Engineer: Which surface of the target does this binder cover?

Analyst: It covers a face of beta strands and the adjoining loops on bacterial large ribosomal subunit protein uL18. The structures and outcomes here are all computed predictions, not measurements.

Engineer: The target sequence is: MKKHITTDRKIRRKKRVSMNIIGSAEKPRISVYRSTKNVYAQAIDDTTETTVCAVHSKTVPNGKKADESFEVGKKLGTLLKEKNITKAVFDRGPYTYLGRVKRLAEGLREAGIQV

The starting minibinder, 94 residues long, is: GVKEFERRVNKFVRDLLEKFKREVIEAAKKGKKAVEKAKDDFTDNMIEFIVKGMAIAKAEENPEKKREMYRIILKAPRYMPEQEPKLLEIYGNQ

Computed backbone of the complex, before any changes:
Amino acid sequence: MKKHITTDRKIRRKKRVSMNIIGSAEKPRISVYRSTKNVYAQAIDDTTETTVCAVHSKTVPNGKKADESFEVGKKLGTLLKEKNITKAVFDRGPYTYLGRVKRLAEGLREAGIQV
Amino acid sequence: GVKEFERRVNKFVRDLLEKFKREVIEAAKKGKKAVEKAKDDFTDNMIEFIVKGMAIAKAEENPEKKREMYRIILKAPRYMPEQEPKLLEIYGNQ
Repeated sequence: MKKHITTDRKIRRKKRVSMNIIGSAEKPRISVYRSTKNVYAQAIDDTTETTVCAVHSKTVPNGKKADESFEVGKKLGTLLKEKNITKAVFDRGPYTYLGRVKRLAEGLREAGIQV
Repeated sequence: GVKEFERRVNKFVRDLLEKFKREVIEAAKKGKKAVEKAKDDFTDNMIEFIVKGMAIAKAEENPEKKREMYRIILKAPRYMPEQEPKLLEIYGNQ
């Protein structure tokens, strides 16, 4: 009987799936897009491939007087609470802007979301 | 309908990625400030696209079509410039 290479490949899974963090209805994935001007955050249910809610920085207090990332996080958290969602998993993709992304997570926590 | 929406989404994402690749190459010749601007432009264009796409999906009255439109917009993962190779793999540039 010839030795089956297939078993070795299944055990030695080296290919990395492109999705490292998976959101669900009970614990959606928080995805963030940031530039120097804008912040956009989405809460995504990967199991149904739908956006639960999203917040653009243009819809929160902005400018020099406000921490836009924190306010985006807080508003997103409030929308999640309205849908009876209290947990989320933060997508830690490339964080060139770690400080402001961290502020967004703090805003989520201020609204009562376990991140 | 939904198939035409999907075709437009896929085309826009591919075109934006190809534009970004060209702009980054040219920006690298000019210096760090030009590269950062190219990254910001890519990100802002992607945000605008997603916001517009979500608005279209939200306006769709048929619940099943609405959900499918959301799926189409969210099929592409993180659109950060550092993830450009993954986006090209997903959408096919060749």

Each design is compared with its parent, the best so far. Would swapping the start for R71L/P77Y improve our hit?

Analyst: No, it's a predicted setback. In the parent's third helix, Arg71 rests against target Glu49, and Pro77 grazes target Tyr33. The variant cannot be placed reliably on the target, so its contacts can't tell us which edit hurts.

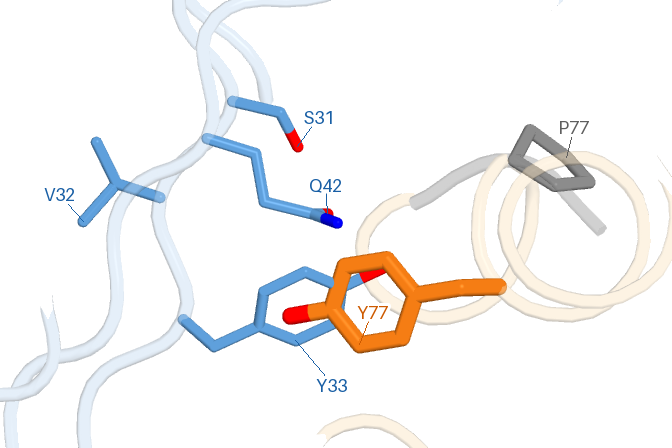
P77Y laid onto the parent's pose near target Tyr33 and Gln42, with the old side chain gray, the new one orange and target residues blue. In every panel, a dashed line is a polar contact in that particular model; some don't hold up in repeat predictions, and the text doesn't count them.

Engineer: How would I47M change engagement with the target?

Analyst: It weakens predicted engagement. Binder Ile47, in the second helix, sits against target Tyr33 and Tyr40, and with methionine no dependable pose emerges. A compact, branched side chain may suit those rings better than a flexible one, at least in this parent.

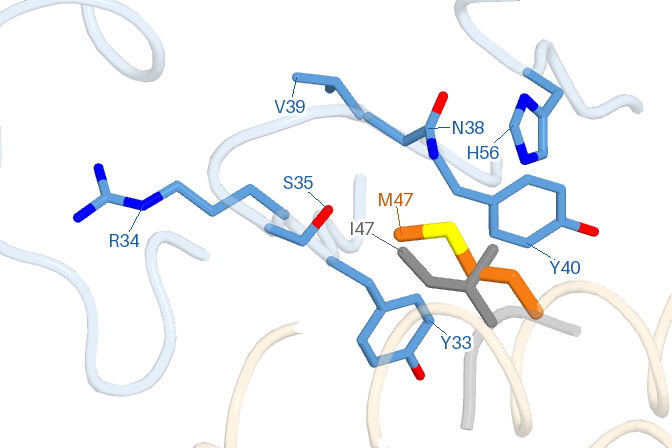
I47M near target Tyr33, Tyr40 and His56.

Engineer: Consider I50H/P81R. Does it raise, lower or preserve binding?

Analyst: It raises predicted binding, and this design becomes the parent. Binder Ile50 touches target Tyr33 and Tyr40, while His50 keeps Tyr40. Binder Pro81 has no lasting contact, but Arg81 lies against target Tyr33 and hydrogen bonds to Ser31 and the Val32 backbone. Binder Arg78 also gains a salt bridge to target Asp46. The reach and hydrogen bond donors of Arg81 plausibly help, though the edits aren't separated.

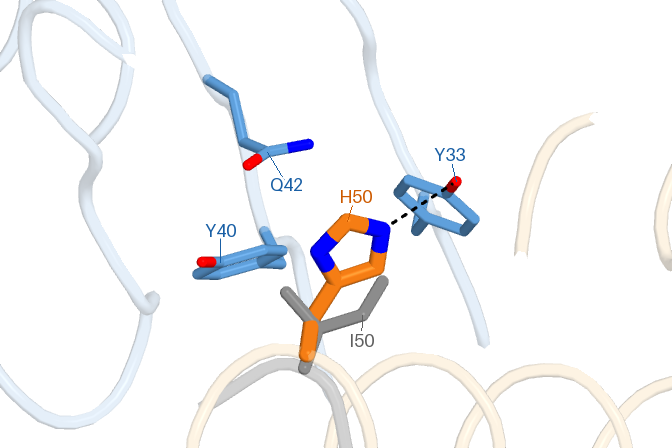
I50H near target Tyr33, Tyr40 and Gln42.

Engineer: Would L74V/P77K improve on that parent?

Analyst: No, the prediction is a large setback. Binder Leu74 nestles against target Ile44, Glu49 and Thr50, and binder Pro77 against target Tyr33. The variant has no trustworthy pose. Valine may be too short for its patch, or lysine may crowd the tyrosine, but neither can be singled out.

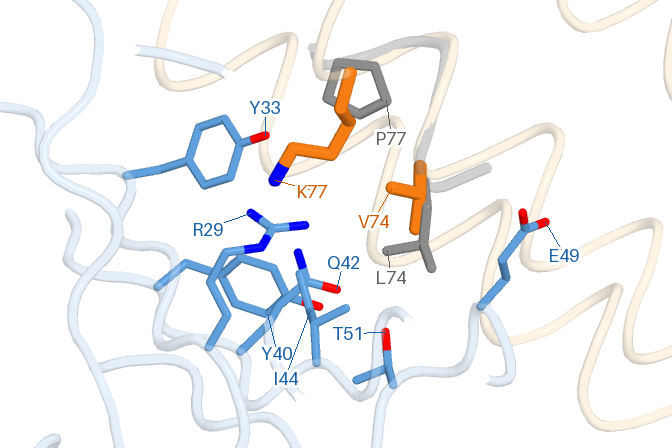
L74V/P77K laid onto the parent's pose near target Tyr33, Ile44 and Glu49.

Engineer: What does M54N do to engagement?

Analyst: It strengthens modelled engagement and is carried forward. Binder Met54 leans on target Thr51, whereas Asn54 hydrogen bonds to target Tyr40 and Gln42. A short amide seems to suit their polar tips. Elsewhere, binder Arg67 and Tyr70 gain contact with target Thr50 and Thr51 respectively, and binder Pro77 eases off target Tyr33. Binder Arg78 loses its salt bridge but also escapes the like charge of target Arg29.

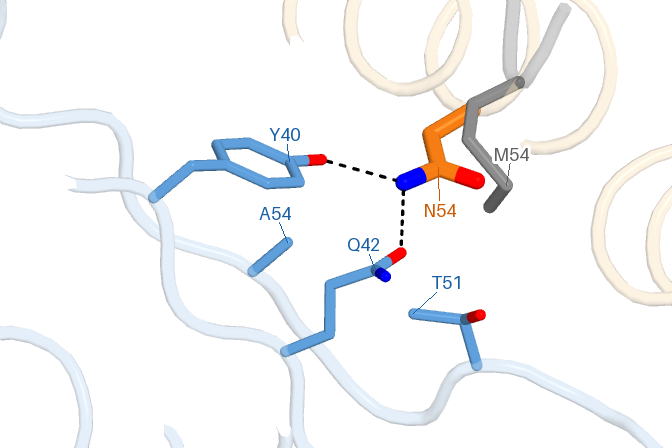
M54N near target Tyr40, Gln42 and Thr51.

Engineer: Does D40N raise, lower or preserve binding?

Analyst: It preserves predicted binding, so the parent stays. Either binder residue touches target Ser35 and Thr36 and hydrogen bonds to the Thr36 backbone. Asparagine gives up the charge and the bond to that threonine's side chain, suggesting that neither matters much.

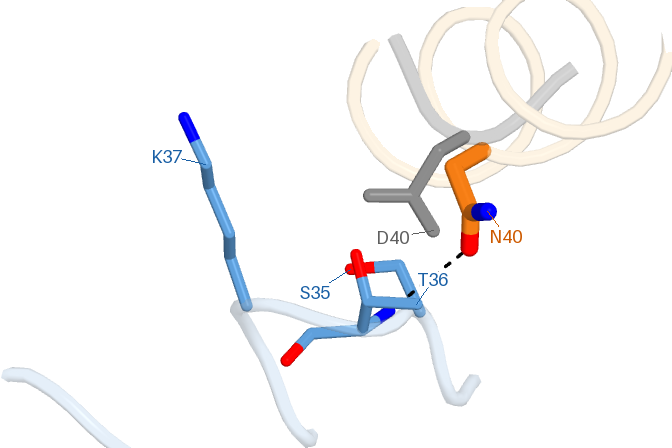
D40N near target Ser35, Thr36 and Lys37.

Engineer: Would swapping the parent for P77G/K86R improve our hit?

Analyst: Yes, it's a large predicted improvement, and both edits are kept. Binder Gly77 only brushes target Tyr33, as proline does, and neither lysine nor arginine at 86 holds a target contact. Binder Arg81 gains hydrogen bonds to target Tyr95 and the Val32 backbone, the latter seen earlier but missing in the parent. Removing proline might let the third helix settle differently, but contacts at the edited positions don't explain the gain.

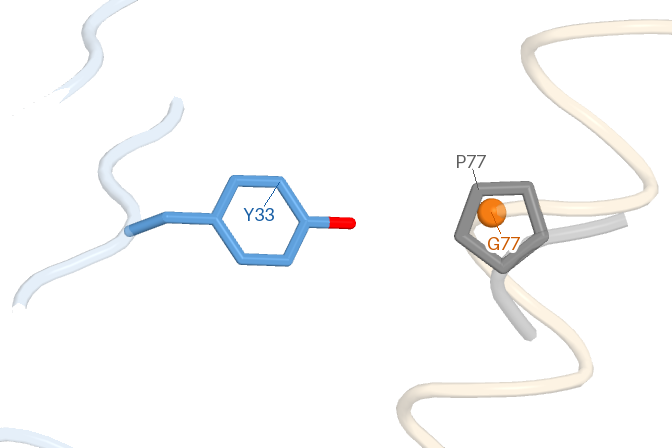
P77G beside target Tyr33.

Engineer: How would I47M/Y70N change engagement?

Analyst: Predicted engagement is about unchanged, and neither edit is kept. Binder Met47 retains target Tyr33 and Tyr40 and also reaches Arg34, Asn38, Val39 and His56. Binder Asn70 keeps target Thr50 but loses Thr51, and binder Asn54 loses its bond to target Gln42. Gains and losses may cancel. Since I47M alone fares worse in the starting design, its effect probably depends on its surroundings.

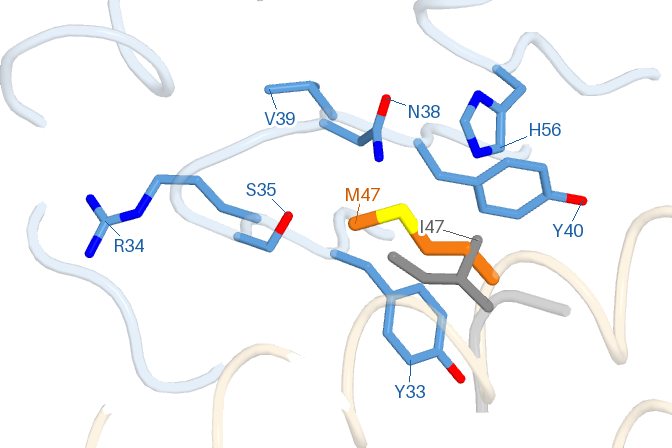
I47M near target Tyr33, Asn38, Tyr40 and His56.

Engineer: Consider R86P/Q94F. Does binding rise, fall or hold?

Analyst: It is expected to hold, and the parent stays. Neither binder position contacts the target consistently, before or after. Binder His50 gains a hydrogen bond to target Gln42, with no evident benefit.

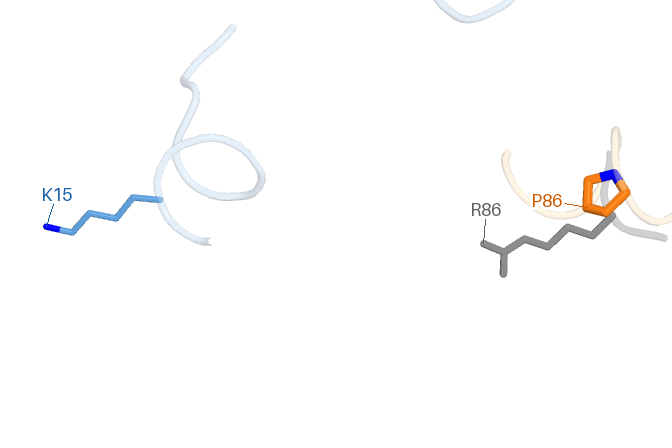
R86P with target Lys15.

Engineer: Would G77D/E89A make a better hit than the parent?

Analyst: No, it's a computed setback. Binder Asp77 hydrogen bonds to target Tyr33, which glycine only skims, while position 89 has no stable contact either way. Binder Arg81 trades its bond to target Tyr95 for bonds to Ser31 and Tyr33, and binder Arg67 loses its bond to the target's Thr48 backbone. Aspartate may divert the nearby Arg81, although E89A could also contribute.

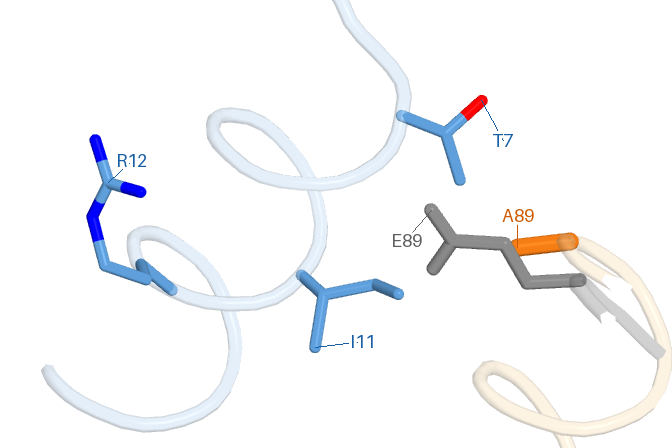
E89A with target Thr7, Ile11 and Arg12.

Engineer: How does R67G affect engagement?

Analyst: It leaves modelled engagement about the same and isn't adopted. Binder Arg67 bonds to the target's Thr48 backbone and rests on Thr50, while glycine hardly reaches Thr50. A backbone hydrogen bond between binder Arg71 and target Glu49 also goes. These contacts appear dispensable here.

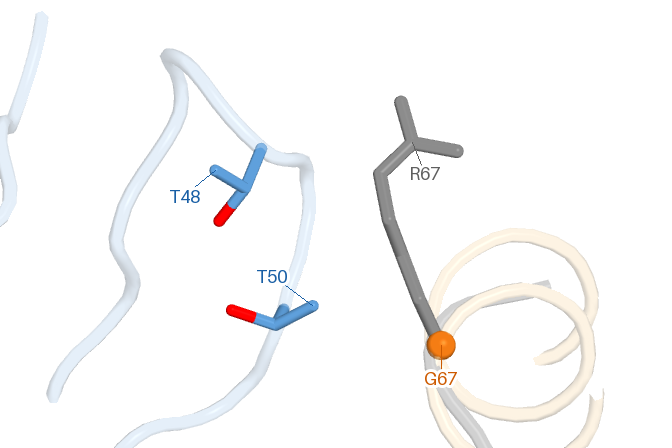
R67G near target Thr48 and Thr50.

Engineer: Take M46V/A55K. Does it raise, lower or preserve binding?

Analyst: It preserves computed binding, so the parent stands. Binder Val46 meets target Tyr33 as methionine does, and position 55 makes no persistent contact with either side chain. Binder His50 gains a bond to target Gln42, while binder Arg81 loses its bond to target Tyr95.

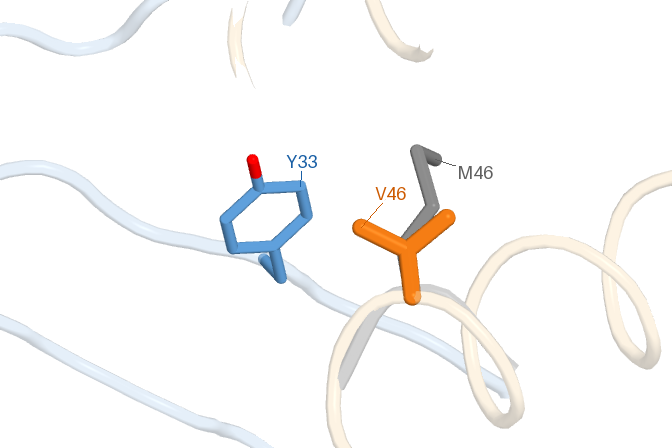
M46V beside target Tyr33.

Engineer: Would replacing the parent with L16N/R81P improve our hit?

Analyst: No, it's a large predicted setback. Proline forfeits binder Arg81's hydrogen bonds to target Val32 and Tyr95, along with its packing against Tyr33 and Pro94, and the binder shifts on the target. That fits an important role for arginine. However, although position 16 has no regular target contact in either design, replacing its leucine with a polar residue could disturb the binder's fold.

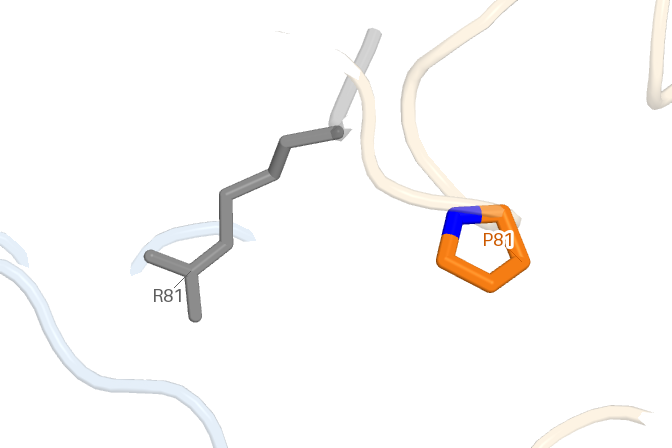
R81P with the parent laid onto the new pose and no target residue close enough to draw.

Engineer: How would L74A change engagement?

Analyst: It greatly weakens predicted engagement. Binder Leu74 fits against target Ile44, Glu49 and Thr50, but alanine just grazes Glu49. Binder Asn54 and Arg67 also lose their bonds to target Gln42 and Thr48 respectively. This edit comes alone, and it suggests that the patch needs leucine's nonpolar bulk, consistent with the earlier design containing valine.

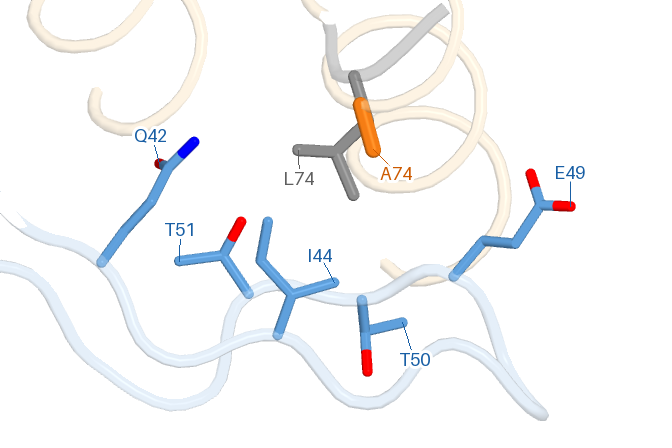
L74A near target Ile44, Glu49 and Thr50.

Engineer: Consider M46Q. Does binding go up, go down or stay level?

Analyst: It stays about level in the prediction, and the parent remains. Binder Gln46 lies against target Tyr33, as methionine and valine do, so the position seems tolerant. Binder Arg81 exchanges its bond to target Tyr95 for a bond to Ser31, suggesting some freedom in its partners.

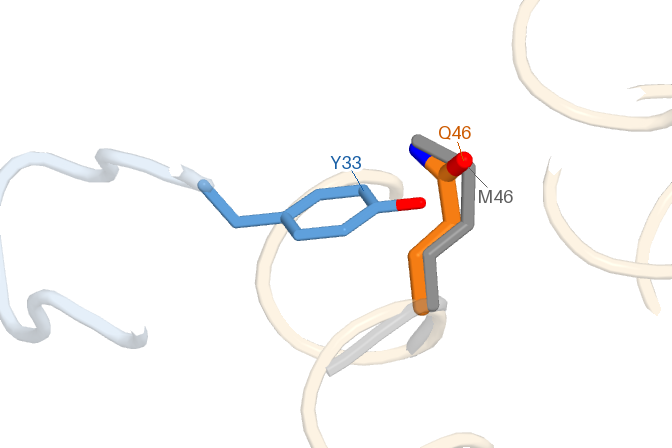
M46Q beside target Tyr33.

Engineer: Would swapping the parent for N54F/N93V improve our hit?

Analyst: No, it's a modelled setback. Binder Phe54 touches target Thr51, much as methionine does in the start, and cannot supply asparagine's hydrogen bonds to Tyr40 and Gln42. Binder His50 also loses its bond to target Tyr33. That fits a polar preference at 54, but Val93 drops binder Asn93's contact with target Lys3, so either edit may contribute.

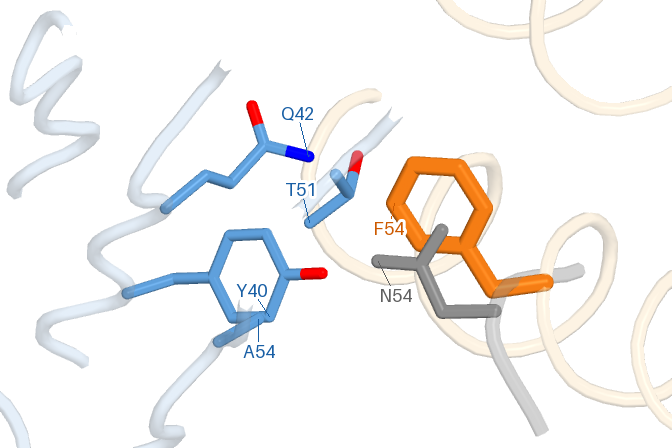
N54F near target Tyr40, Gln42 and Thr51.

Engineer: Which design is best overall?

Analyst: The one carrying I50H/M54N/P77G/P81R/K86R, which is predicted to bind far better than the start, with a confidently modelled interface. Its sequence is: GVKEFERRVNKFVRDLLEKFKREVIEAAKKGKKAVEKAKDDFTDNMIEFHVKGNAIAKAEENPEKKREMYRIILKAGRYMREQEPRLLEIYGNQ

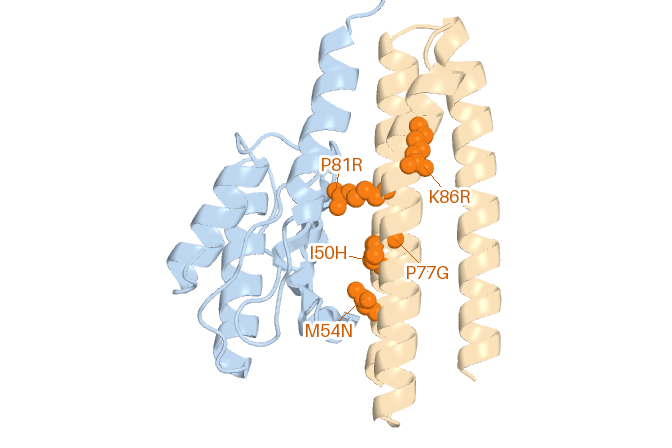
The whole final complex, with the target pale blue, the binder pale orange and side chains that differ from the start as orange spheres.

Engineer: What does this target want from a binder?

Analyst: The predictions favor a second helix that covers target Tyr33 and Tyr40 with Ile47 and His50, and offers a small amide at 54 to target Tyr40 and Gln42. Its Asp40 and Asp44 hydrogen bond around the target's Ser35 loop. On the third helix, they favor leucine's nonpolar bulk at 74 against target Ile44, and a long hydrogen bond donor, arginine, at 81 near target Val32 and Tyr33. Glycine at 77 with arginine at 86 is also favored. Single edits support the choices at 54 and 74, while those at 50, 77, 81 and 86 rest on paired edits.

Binder positions 40, 46 and 67 tolerate the replacements tried. The predictions argue against shrinking Leu74 and, less directly, against large nonpolar residues at 54, bulky or charged ones at 77, and proline at 81.